# Swapping residues in an antibody against a putative nickel-responsive regulator

Target, a putative nickel-responsive regulator from the TACK group (possibly one domain of it): MTEGVVRTGISLPANLLREFDELIRARGYKNRSKAISDALVHYISEYRWEMAEKEVVGVISLVYDRETRGVSDALTELEHSYSRNIISTLHVHITEDRCLEVIVARGYASDINRLAGRLMSQRGVVQLKLLTT

Starting antibody Fv: VH: DVQLQESGPSLVKPSQTLSLTCSVTGDSVSKKSWSWIRKFPGNRLEYMGYVSRMGQRYYNPSLKSRISITRDTSKNQYYLDLNSVTTEDTATYYCANRPLEYWGQGTLVTVSA VL: DIVLTQSPATLSVTPGNSVSLSCRASQSISLDLHWYQQKSHESPRLLIKYAAVRLSGIPSRFSGSGSGTDFTLSINSVETEDFGMYFCQQSYELPWTFGGGTKLEIK

Here is the predicted structure of the unmutated complex.
């Protein structure tokens, strides 16, 4: 959800929340939800900063329905656009209707995650697993 | 502290190869990933590419057939080669670490007959 | 390529007043937006990483906000040393791209 708000409940230790409320009041926050959002953004950003320069090897395992019109061409086009990251591929017929494709990739985690996400979003892909080192 | 310094010619003729060196102090070229960026007249910035710690290269598709980024760990330097330059390659060239946190001072390269 | 559109192109401000600079992405880039300052004859200086995280040594009057497609750099109580160019840059997808810049100048 990138464009609106989602309402949700969380349980927190009472003393932790009290300390947080005192701190954000002292810092001029008028809205607890805003302060929590800012804390989440900082947490996510610090993690991403720490991970941004890590190069990984990943294994993408996907299963697709070979009878879906255009799926093989769509997968091939995506793999070509990430060719600098792809080390090898293995294609296996599981059944008459289903194929397994295993892709070994290397690069920055963000590039490998994006490749996996784009492959998963293709019509006809029924499952995808990503393992990174 | 990490410091980066660009060096190379300030004038290059059309059709020649533009070759720049980035000298790195305060860190090891082999332990990090490194970028080249250029700024055209009129303040347009273009990311040119990187060489990764593990030796992987990325080149902006707009330049991929003309650009090469290499490194020499014994000299603690990395390099930009841009082939077949035209006047449109006139720009200030910067080296930086890959996440663009530490930048060199920049060097203006003019491509002119 | 992801296009970053910065507005306004020029911002004239009297020192002491506050300003906001806008950067809009042509597609969602999550939090992968960074802000740079570049003064005349200097190299770019990273101010804000990942939309909102100020680098060490950057004055607290600078702050960033936003996610997805809309991002803002705010400067509370502008000081004379703040005048210059400001660029946003995305690291979501290669090639990484920069905005066209906002020039902050004295009114």
């Amino acid at each position: 959800m990138t464009e609106g708000v989602v309402r949700t409940g969380i349980s927190l230790p009472a003393n932790l929340l009290r300390e947080f409320d005192e701190l954000i009041r002292a810092r001029g926050y008028k809205n607890r939800s805003k302060a929590i959002s800012d804390a989440l953004v900082h947490y996510i950003s610090e993690y991403r900063w720490e991970m941004a320069e890590k190069e990984v090897v990943g294994v993408i395992s996907l299963v697709y329905d070979r009878e879906t019109r255009g799926v093989s061409d769509a997968l091939t086009e995506l793999e070509h656009s990430y060719s600098r990251n792809i080390i090898s591929t293995l294609h296996v017929h599981i059944t008459e209707d289903r194929c397994l494709e295993v892709i070994v990739a290397r690069g920055y985690a963000s590039d490998i995650n994006r490749l996996a996400g784009r492959l998963m979003s293709q019509r006809g892909v029924v499952q995808l697993k990503l393992l990174t080192t | 502290d990490v410091q980066l310094q660009e060096s190379g010619p300030s004038l290059v003729k059309p059709s020649q190869t533009l070759s720049l060196t980035c000298s790195v102090t305060g860190d090891s070229v082999s332990k990090k990933s490194w970028s080249w960026i250029r700024k055209f007249p009129g303040n347009r910035l273009e990311y040119m590419g990187y060489v990764s710690r593990m030796g992987q290269r990325y080149y902006n598709p707009s330049l991929k057939s003309r650009i090469s980024i290499t490194r020499d760990t014994s000299k603690n330097q990395y390099y930009l080669d841009l082939n077949s330059v035209t006047t449109e390659d006139t720009a200030t060239y910067y080296c930086a670490n890959r996440p663009l946190e530490y930048w060199g001072q920049g060097t203006l390269v003019t491509v002119s007959a | 390529d992801i296009v970053l559109t910065q507005s306004p192109a020029t911002l004239s401000v009297t020192p002491g007043n506050s300003v906001s600079l806008s950067c809009r992405a042509s597609q969602s880039i999550s939090l992968d937006l960074h802000w740079y300052q570049q003064k005349s004859h200097e190299s770019p200086r990273l101010l804000i990483k990942y939309a909102a995280v100020r680098l060490s040594g950057i004055p607290s009057r600078f702050s960033g906000s936003g996610s997805g497609t809309d991002f803002t750099l705010s400067i509370n109580s502008v000081e004379t040393e703040d005048f210059g160019m400001y660029f946003c840059q995305q690291s979501y997808e290669l090639p990484w791209t920069f905005g066209g810049g906002t020039k902050l100048e004295i009114k």

The heavy chain meets target E53, E55, R84, R106 and Y108, the light chain reaches the helix bearing S45 and R48, and both touch target W49. Numbering is sequential along each chain. All structures and outcomes are computed rather than measured, and may be mistaken. Each variant is compared with the baseline, the best design so far.

## Heavy M54W/E101P

Problem: Does heavy M54W/E101P enhance binding to the target?

Solution: No, it reduces predicted binding. In the baseline, heavy M54 in CDR-H2 lies against target E55 and hydrogen-bonds to it through the backbone, while heavy E101 in CDR-H3 rests on target W49. Tryptophan adds bulk and proline constrains the loop, but the variant cannot be placed reliably, so either could be responsible.

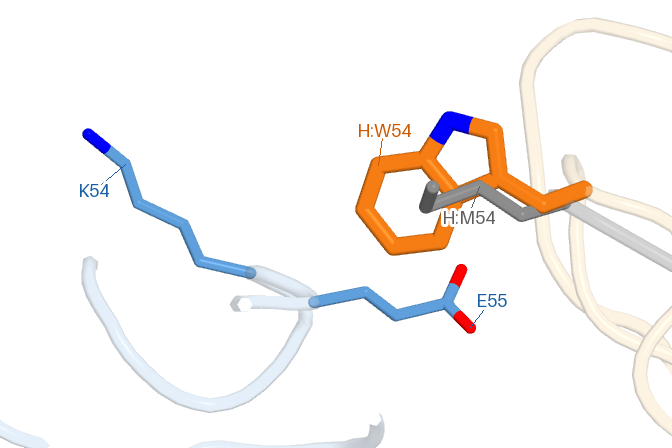
Heavy M54W laid onto the baseline's pose near target K54 and E55, with the old side chain gray, the new one orange and target residues blue. In every panel, a dashed line is a polar contact in that particular model; the description keeps to bonds found in a majority of the models.

## Heavy S33K/S52H

Problem: What verdict would you give heavy S33K/S52H?

Solution: Very unfavourable; predicted binding falls sharply. Heavy S33 in CDR-H1 hydrogen-bonds to target Y108, and heavy S52 in CDR-H2 touches that ring while bonding to target E55. No dependable pose emerges, and larger side chains plausibly crowd a spot suited to small hydroxyls.

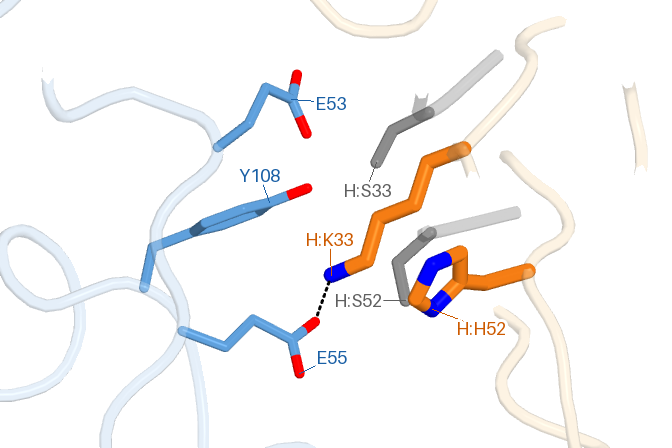
Heavy S33K/S52H near target E53, E55 and Y108.

## Heavy E101D

Problem: Is heavy E101D a weaker or stronger partner for the target?

Solution: Apparently neither, by prediction. Aspartate keeps the charge and still rests against target W49, so the extra length of glutamate seems unimportant here. The baseline keeps E101.

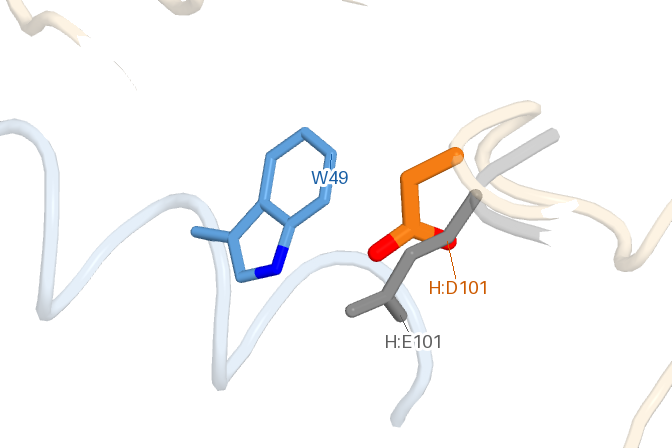
Heavy E101D beside target W49.

## Heavy R98L/light S30T

Problem: Does heavy R98L/light S30T improve binding, or is it a liability?

Solution: It is predicted to be a serious liability. Heavy R98 in CDR-H3 forms a salt bridge with target E53 and leans on Y108, while light S30 in CDR-L1 hydrogen-bonds to target R48. The variant's position is uncertain. Threonine retains a hydroxyl whereas leucine cannot form a salt bridge, making R98L the likelier cause, though neither is tested alone.

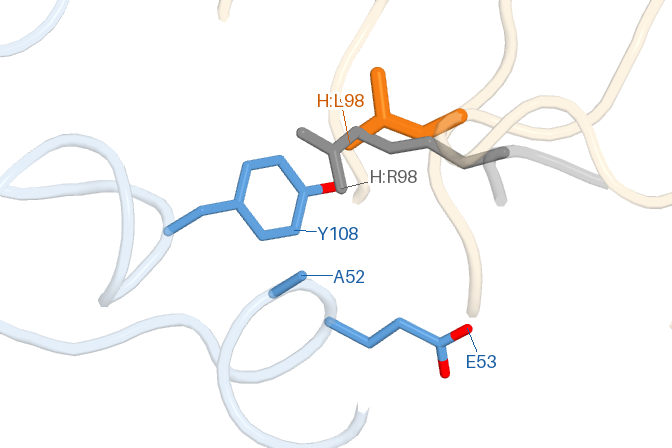
Heavy R98L near target A52, E53 and Y108.

## Light Y50L

Problem: Does light Y50L strengthen or weaken the complex?

Solution: It strengthens the modelled complex and becomes the baseline. Light Y50 in CDR-L2 lies against target S45, R48 and W49, with a backbone hydrogen bond to S45. Leucine gives up that bond and the R48 contact but still touches S45 and W49, and light H34 now reaches W49 too. The smaller hydrophobic side chain may let the light chain fit better around the tryptophan.

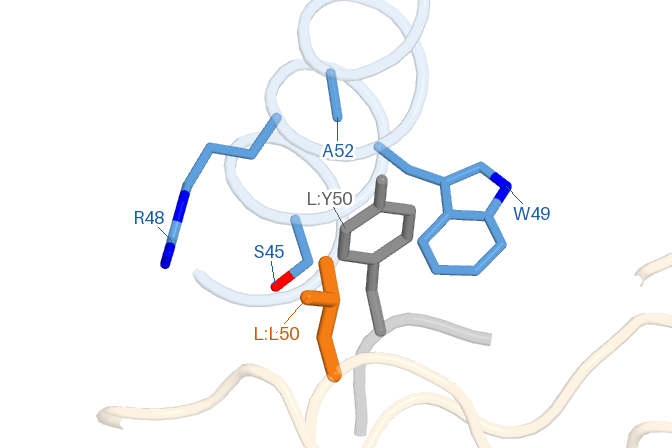
Light Y50L among target S45, R48, W49 and A52.

## Heavy Q56V/light L94S

Problem: Does heavy Q56V/light L94S enhance binding?

Solution: Yes, it enhances predicted binding, and both swaps are kept. In CDR-H2, heavy Q56 hydrogen-bonds to the backbone of target R84 and R106; valine instead nestles against those residues, probably using their nonpolar portions. Heavy M54 gains contact with target V57 and a backbone bond to R106.

In CDR-L3, light L94 only grazes target R84 and D111, and serine makes no lasting contact. Light Y92 loses its backbone bond to target R114. A closer CDR-H2 fit could explain the gain, but the swaps are not separated.

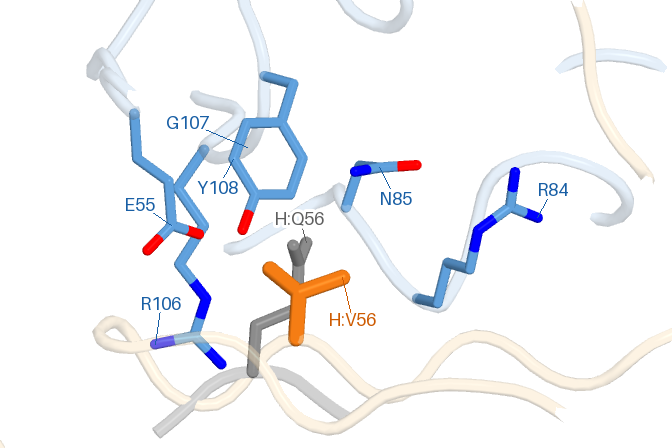
Heavy Q56V with target E55, R84, N85, R106, G107 and Y108.

## Heavy Y50W/light W96N

Problem: How would you judge heavy Y50W/light W96N for binding?

Solution: Very unfavourable; computed binding drops steeply. Tryptophan retains heavy Y50's contact with target Y108 and adds a hydrogen bond, while heavy Y58 gains contacts with target Y108 and D111. However, heavy S52 and R98 lose touch with Y108, and heavy E101 loses a hydrogen bond to target W49.

Light W96 in CDR-L3 only brushes target E53, and asparagine holds no steady contact. The larger heavy-chain ring may displace its neighbours, or removing the light-chain ring may deprive the loops of support.

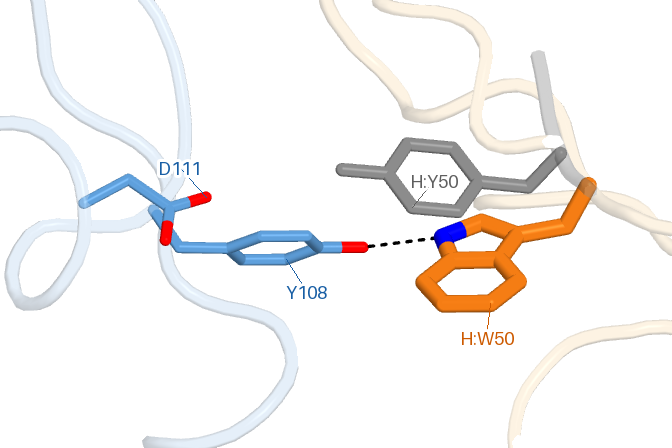
Heavy Y50W near target Y108 and D111.

## Heavy R53Q/light L31E

Problem: Is heavy R53Q/light L31E a weaker or stronger partner?

Solution: Stronger, the prediction suggests, and it becomes the baseline. Light L31 in CDR-L1 scarcely reaches target R48, whereas glutamate forms a salt bridge with it, alongside light D32. Heavy position 53 in CDR-H2 keeps its backbone bond to target E55. Light Y92 regains its bond to target R114, and heavy M54 leaves target V57. The new charge pair is a plausible explanation, although R53Q may contribute.

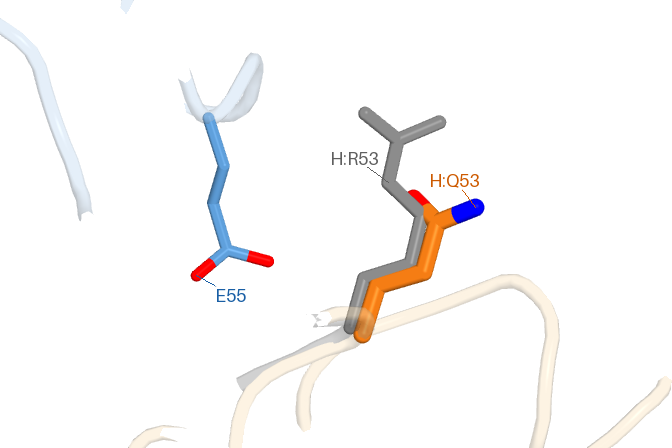
Heavy R53Q beside target E55.

## Light K49P

Problem: Is light K49P an improvement or a liability?

Solution: A liability for predicted binding. This framework lysine rests on target W49 and, in the current baseline, forms a salt bridge with target E46. Proline keeps only the W49 contact. Light L50 and V53 gain contacts with target R48 and S45 respectively, but these apparently cannot offset the lost charge pair or possible backbone strain.

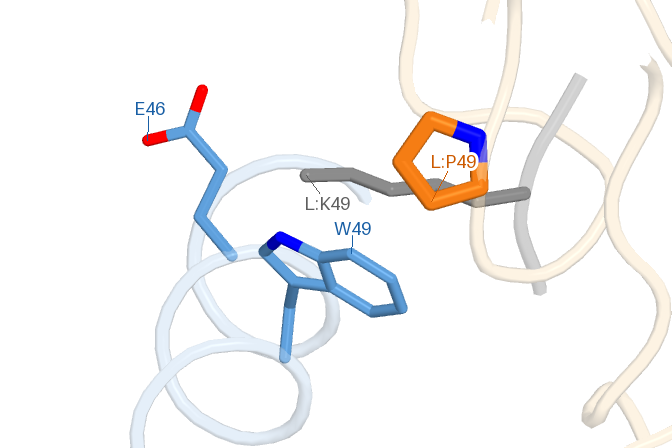
Light K49P near target E46 and W49.

## Heavy P99D/light Y92E

Problem: Does heavy P99D/light Y92E strengthen or weaken the complex?

Solution: It greatly weakens the modelled complex. Heavy P99 in CDR-H3 sits against target W49 and E53, and light Y92 bonds to target R114 through its backbone. No trustworthy pose results. Aspartate could repel E53 and loosen the loop, though losing the tyrosine ring may also matter.

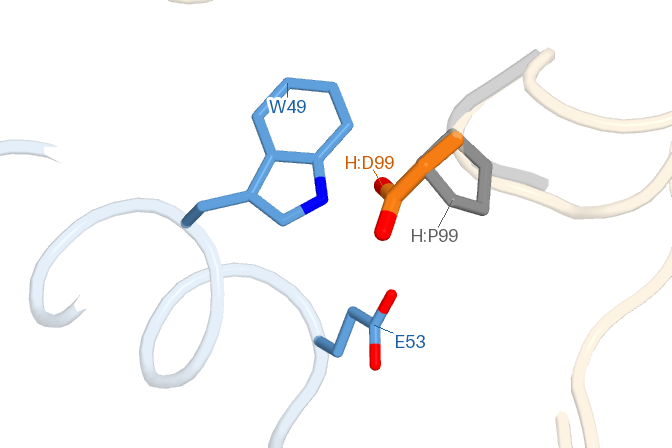
Heavy P99D near target W49 and E53.

## Heavy R57D/light S94W

Problem: Does heavy R57D/light S94W enhance binding?

Solution: No, it greatly reduces predicted binding. Heavy R57 in CDR-H2 only skims target R84, as light S94 does target D111, and the variant has no reliable placement. Such faint contacts do not explain the loss; charge reversal or added bulk might disturb the loops.

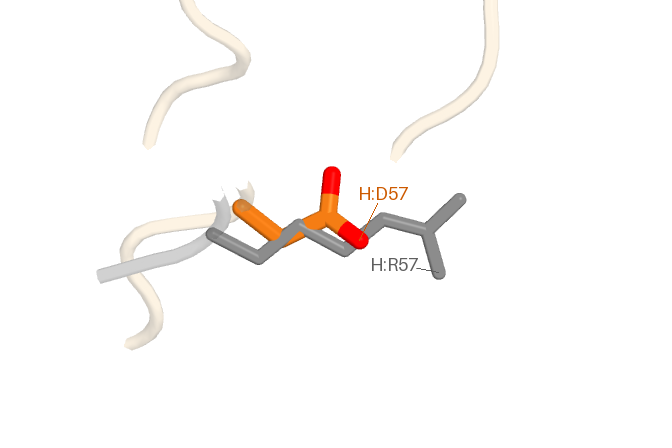
Heavy R57D, with no target residue close enough to be drawn.

## Heavy M54I/E101R

Problem: What is your verdict on heavy M54I/E101R?

Solution: Unfavourable; predicted binding goes down. Like methionine, isoleucine lies against target E55 and R106 and bonds to E55 through the backbone, but the backbone bond to R106 disappears. Arginine loses both the packing and the hydrogen bond that heavy E101 makes with target W49. Either loss could account for the result.

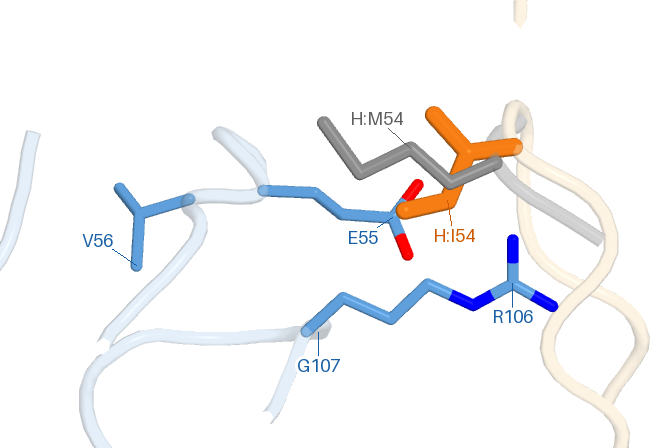
Heavy M54I with target E55, V56, R106 and G107.

## Heavy S52M/M54N

Problem: Does heavy S52M/M54N make a weaker or stronger partner?

Solution: Much weaker, it appears from the model. Methionine at heavy 52 touches target E55, G107 and Y108 but lacks serine's hydrogen bond to E55. Asparagine at heavy 54 bonds to E55 yet loses target R106, and heavy V56 parts from target R84 and R106. Together, the swaps seem to unseat CDR-H2.

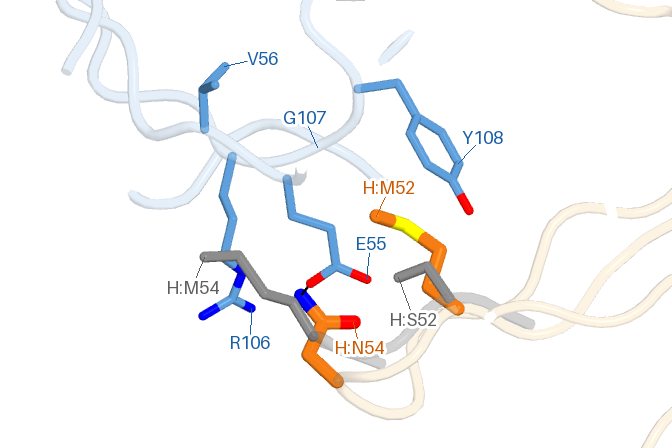
Heavy S52M/M54N with target E55, V56, R106, G107 and Y108.

## Heavy S33D

Problem: Does heavy S33D help binding, or is it a liability?

Solution: It is a major predicted liability. This swap alone, replacing the serine that hydrogen-bonds to target Y108, leaves no credible pose. Nearby target E53 and E55 could repel aspartate, but the lysine-containing variant also fares badly, suggesting a preference for a small, neutral side chain.

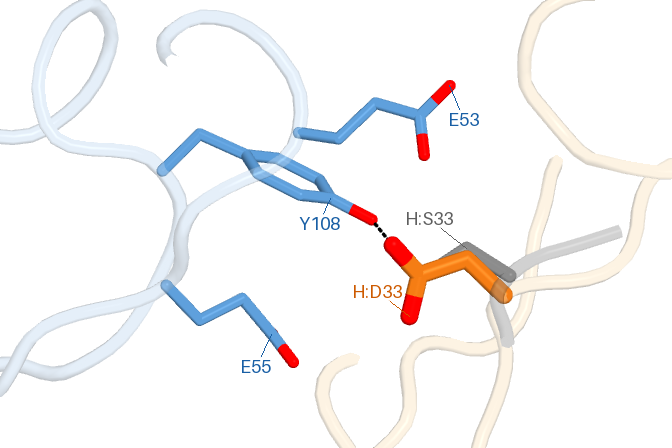
Heavy S33D near target E53, E55 and Y108.

## Light A52R/V53A

Problem: Does light A52R/V53A strengthen or weaken the complex?

Solution: It strengthens the predicted complex, and both CDR-L2 swaps are kept. Light A52 has no steady contact, whereas arginine reaches target V41, presumably with its hydrocarbon stem. Light V53 grazes target H42, S45 and E46; alanine grazes only S45. Light L50 gains contact with target R48. Longer reach and reduced bulk may both help the loop settle against the helix.

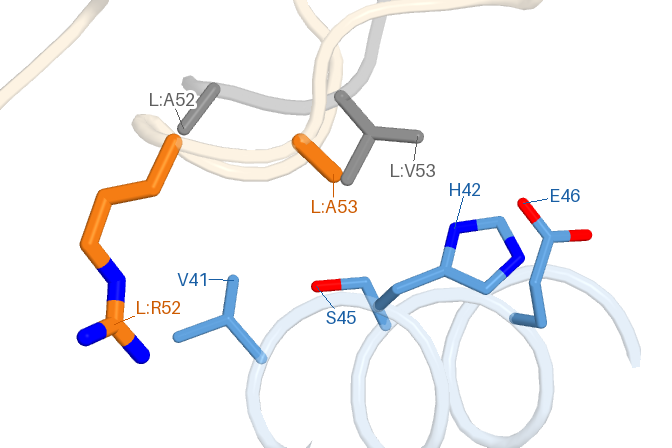
Light A52R/V53A near target V41, H42, S45 and E46.

## What this target wants

The best design carries heavy R53Q/Q56V and light L31E/Y50L/A52R/V53A/L94S. It is predicted to bind far better than the start, with a confidently modelled interface.

Final sequence: VH: DVQLQESGPSLVKPSQTLSLTCSVTGDSVSKKSWSWIRKFPGNRLEYMGYVSQMGVRYYNPSLKSRISITRDTSKNQYYLDLNSVTTEDTATYYCANRPLEYWGQGTLVTVSA VL: DIVLTQSPATLSVTPGNSVSLSCRASQSISEDLHWYQQKSHESPRLLIKLARARLSGIPSRFSGSGSGTDFTLSINSVETEDFGMYFCQQSYESPWTFGGGTKLEIK

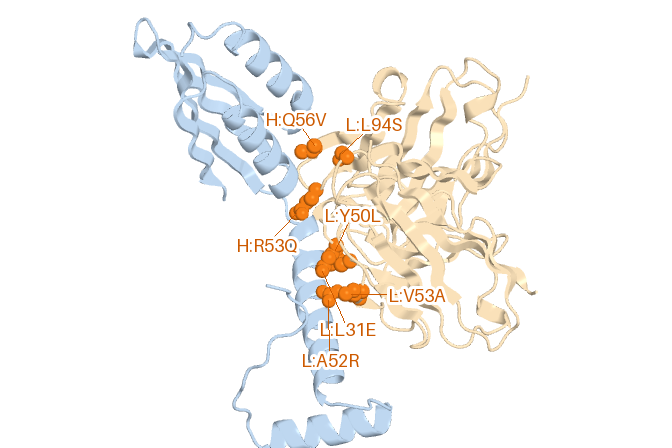
The final complex, with the target pale blue, the binder pale orange and side chains that differ from the start as orange spheres.

The predictions favour surrounding target W49 with close contacts from light H34, L46, K49 and L50 and heavy P99 and E101. Leucine is preferred to tyrosine at light 50, and aspartate is tolerated at heavy 101. Complementary charges flank this patch: light E31 and D32 meet target R48, light K49 meets target E46, and heavy R98 meets target E53. A long side chain at light 52 extends the interface to target V41.

Around target E55 and Y108, the predictions favour small hydroxyls at heavy 33 and 52, with tyrosine at heavy 50. Hydrophobic heavy M54 and V56 suit the neighbouring surface at target R106 and R84.

Avoid aspartate at heavy 33 and proline at light 49, each unfavourable on its own in the predictions. Enlarging heavy 50 or 52, or replacing heavy M54, R98 or P99, also looks risky, though that evidence comes only from paired swaps.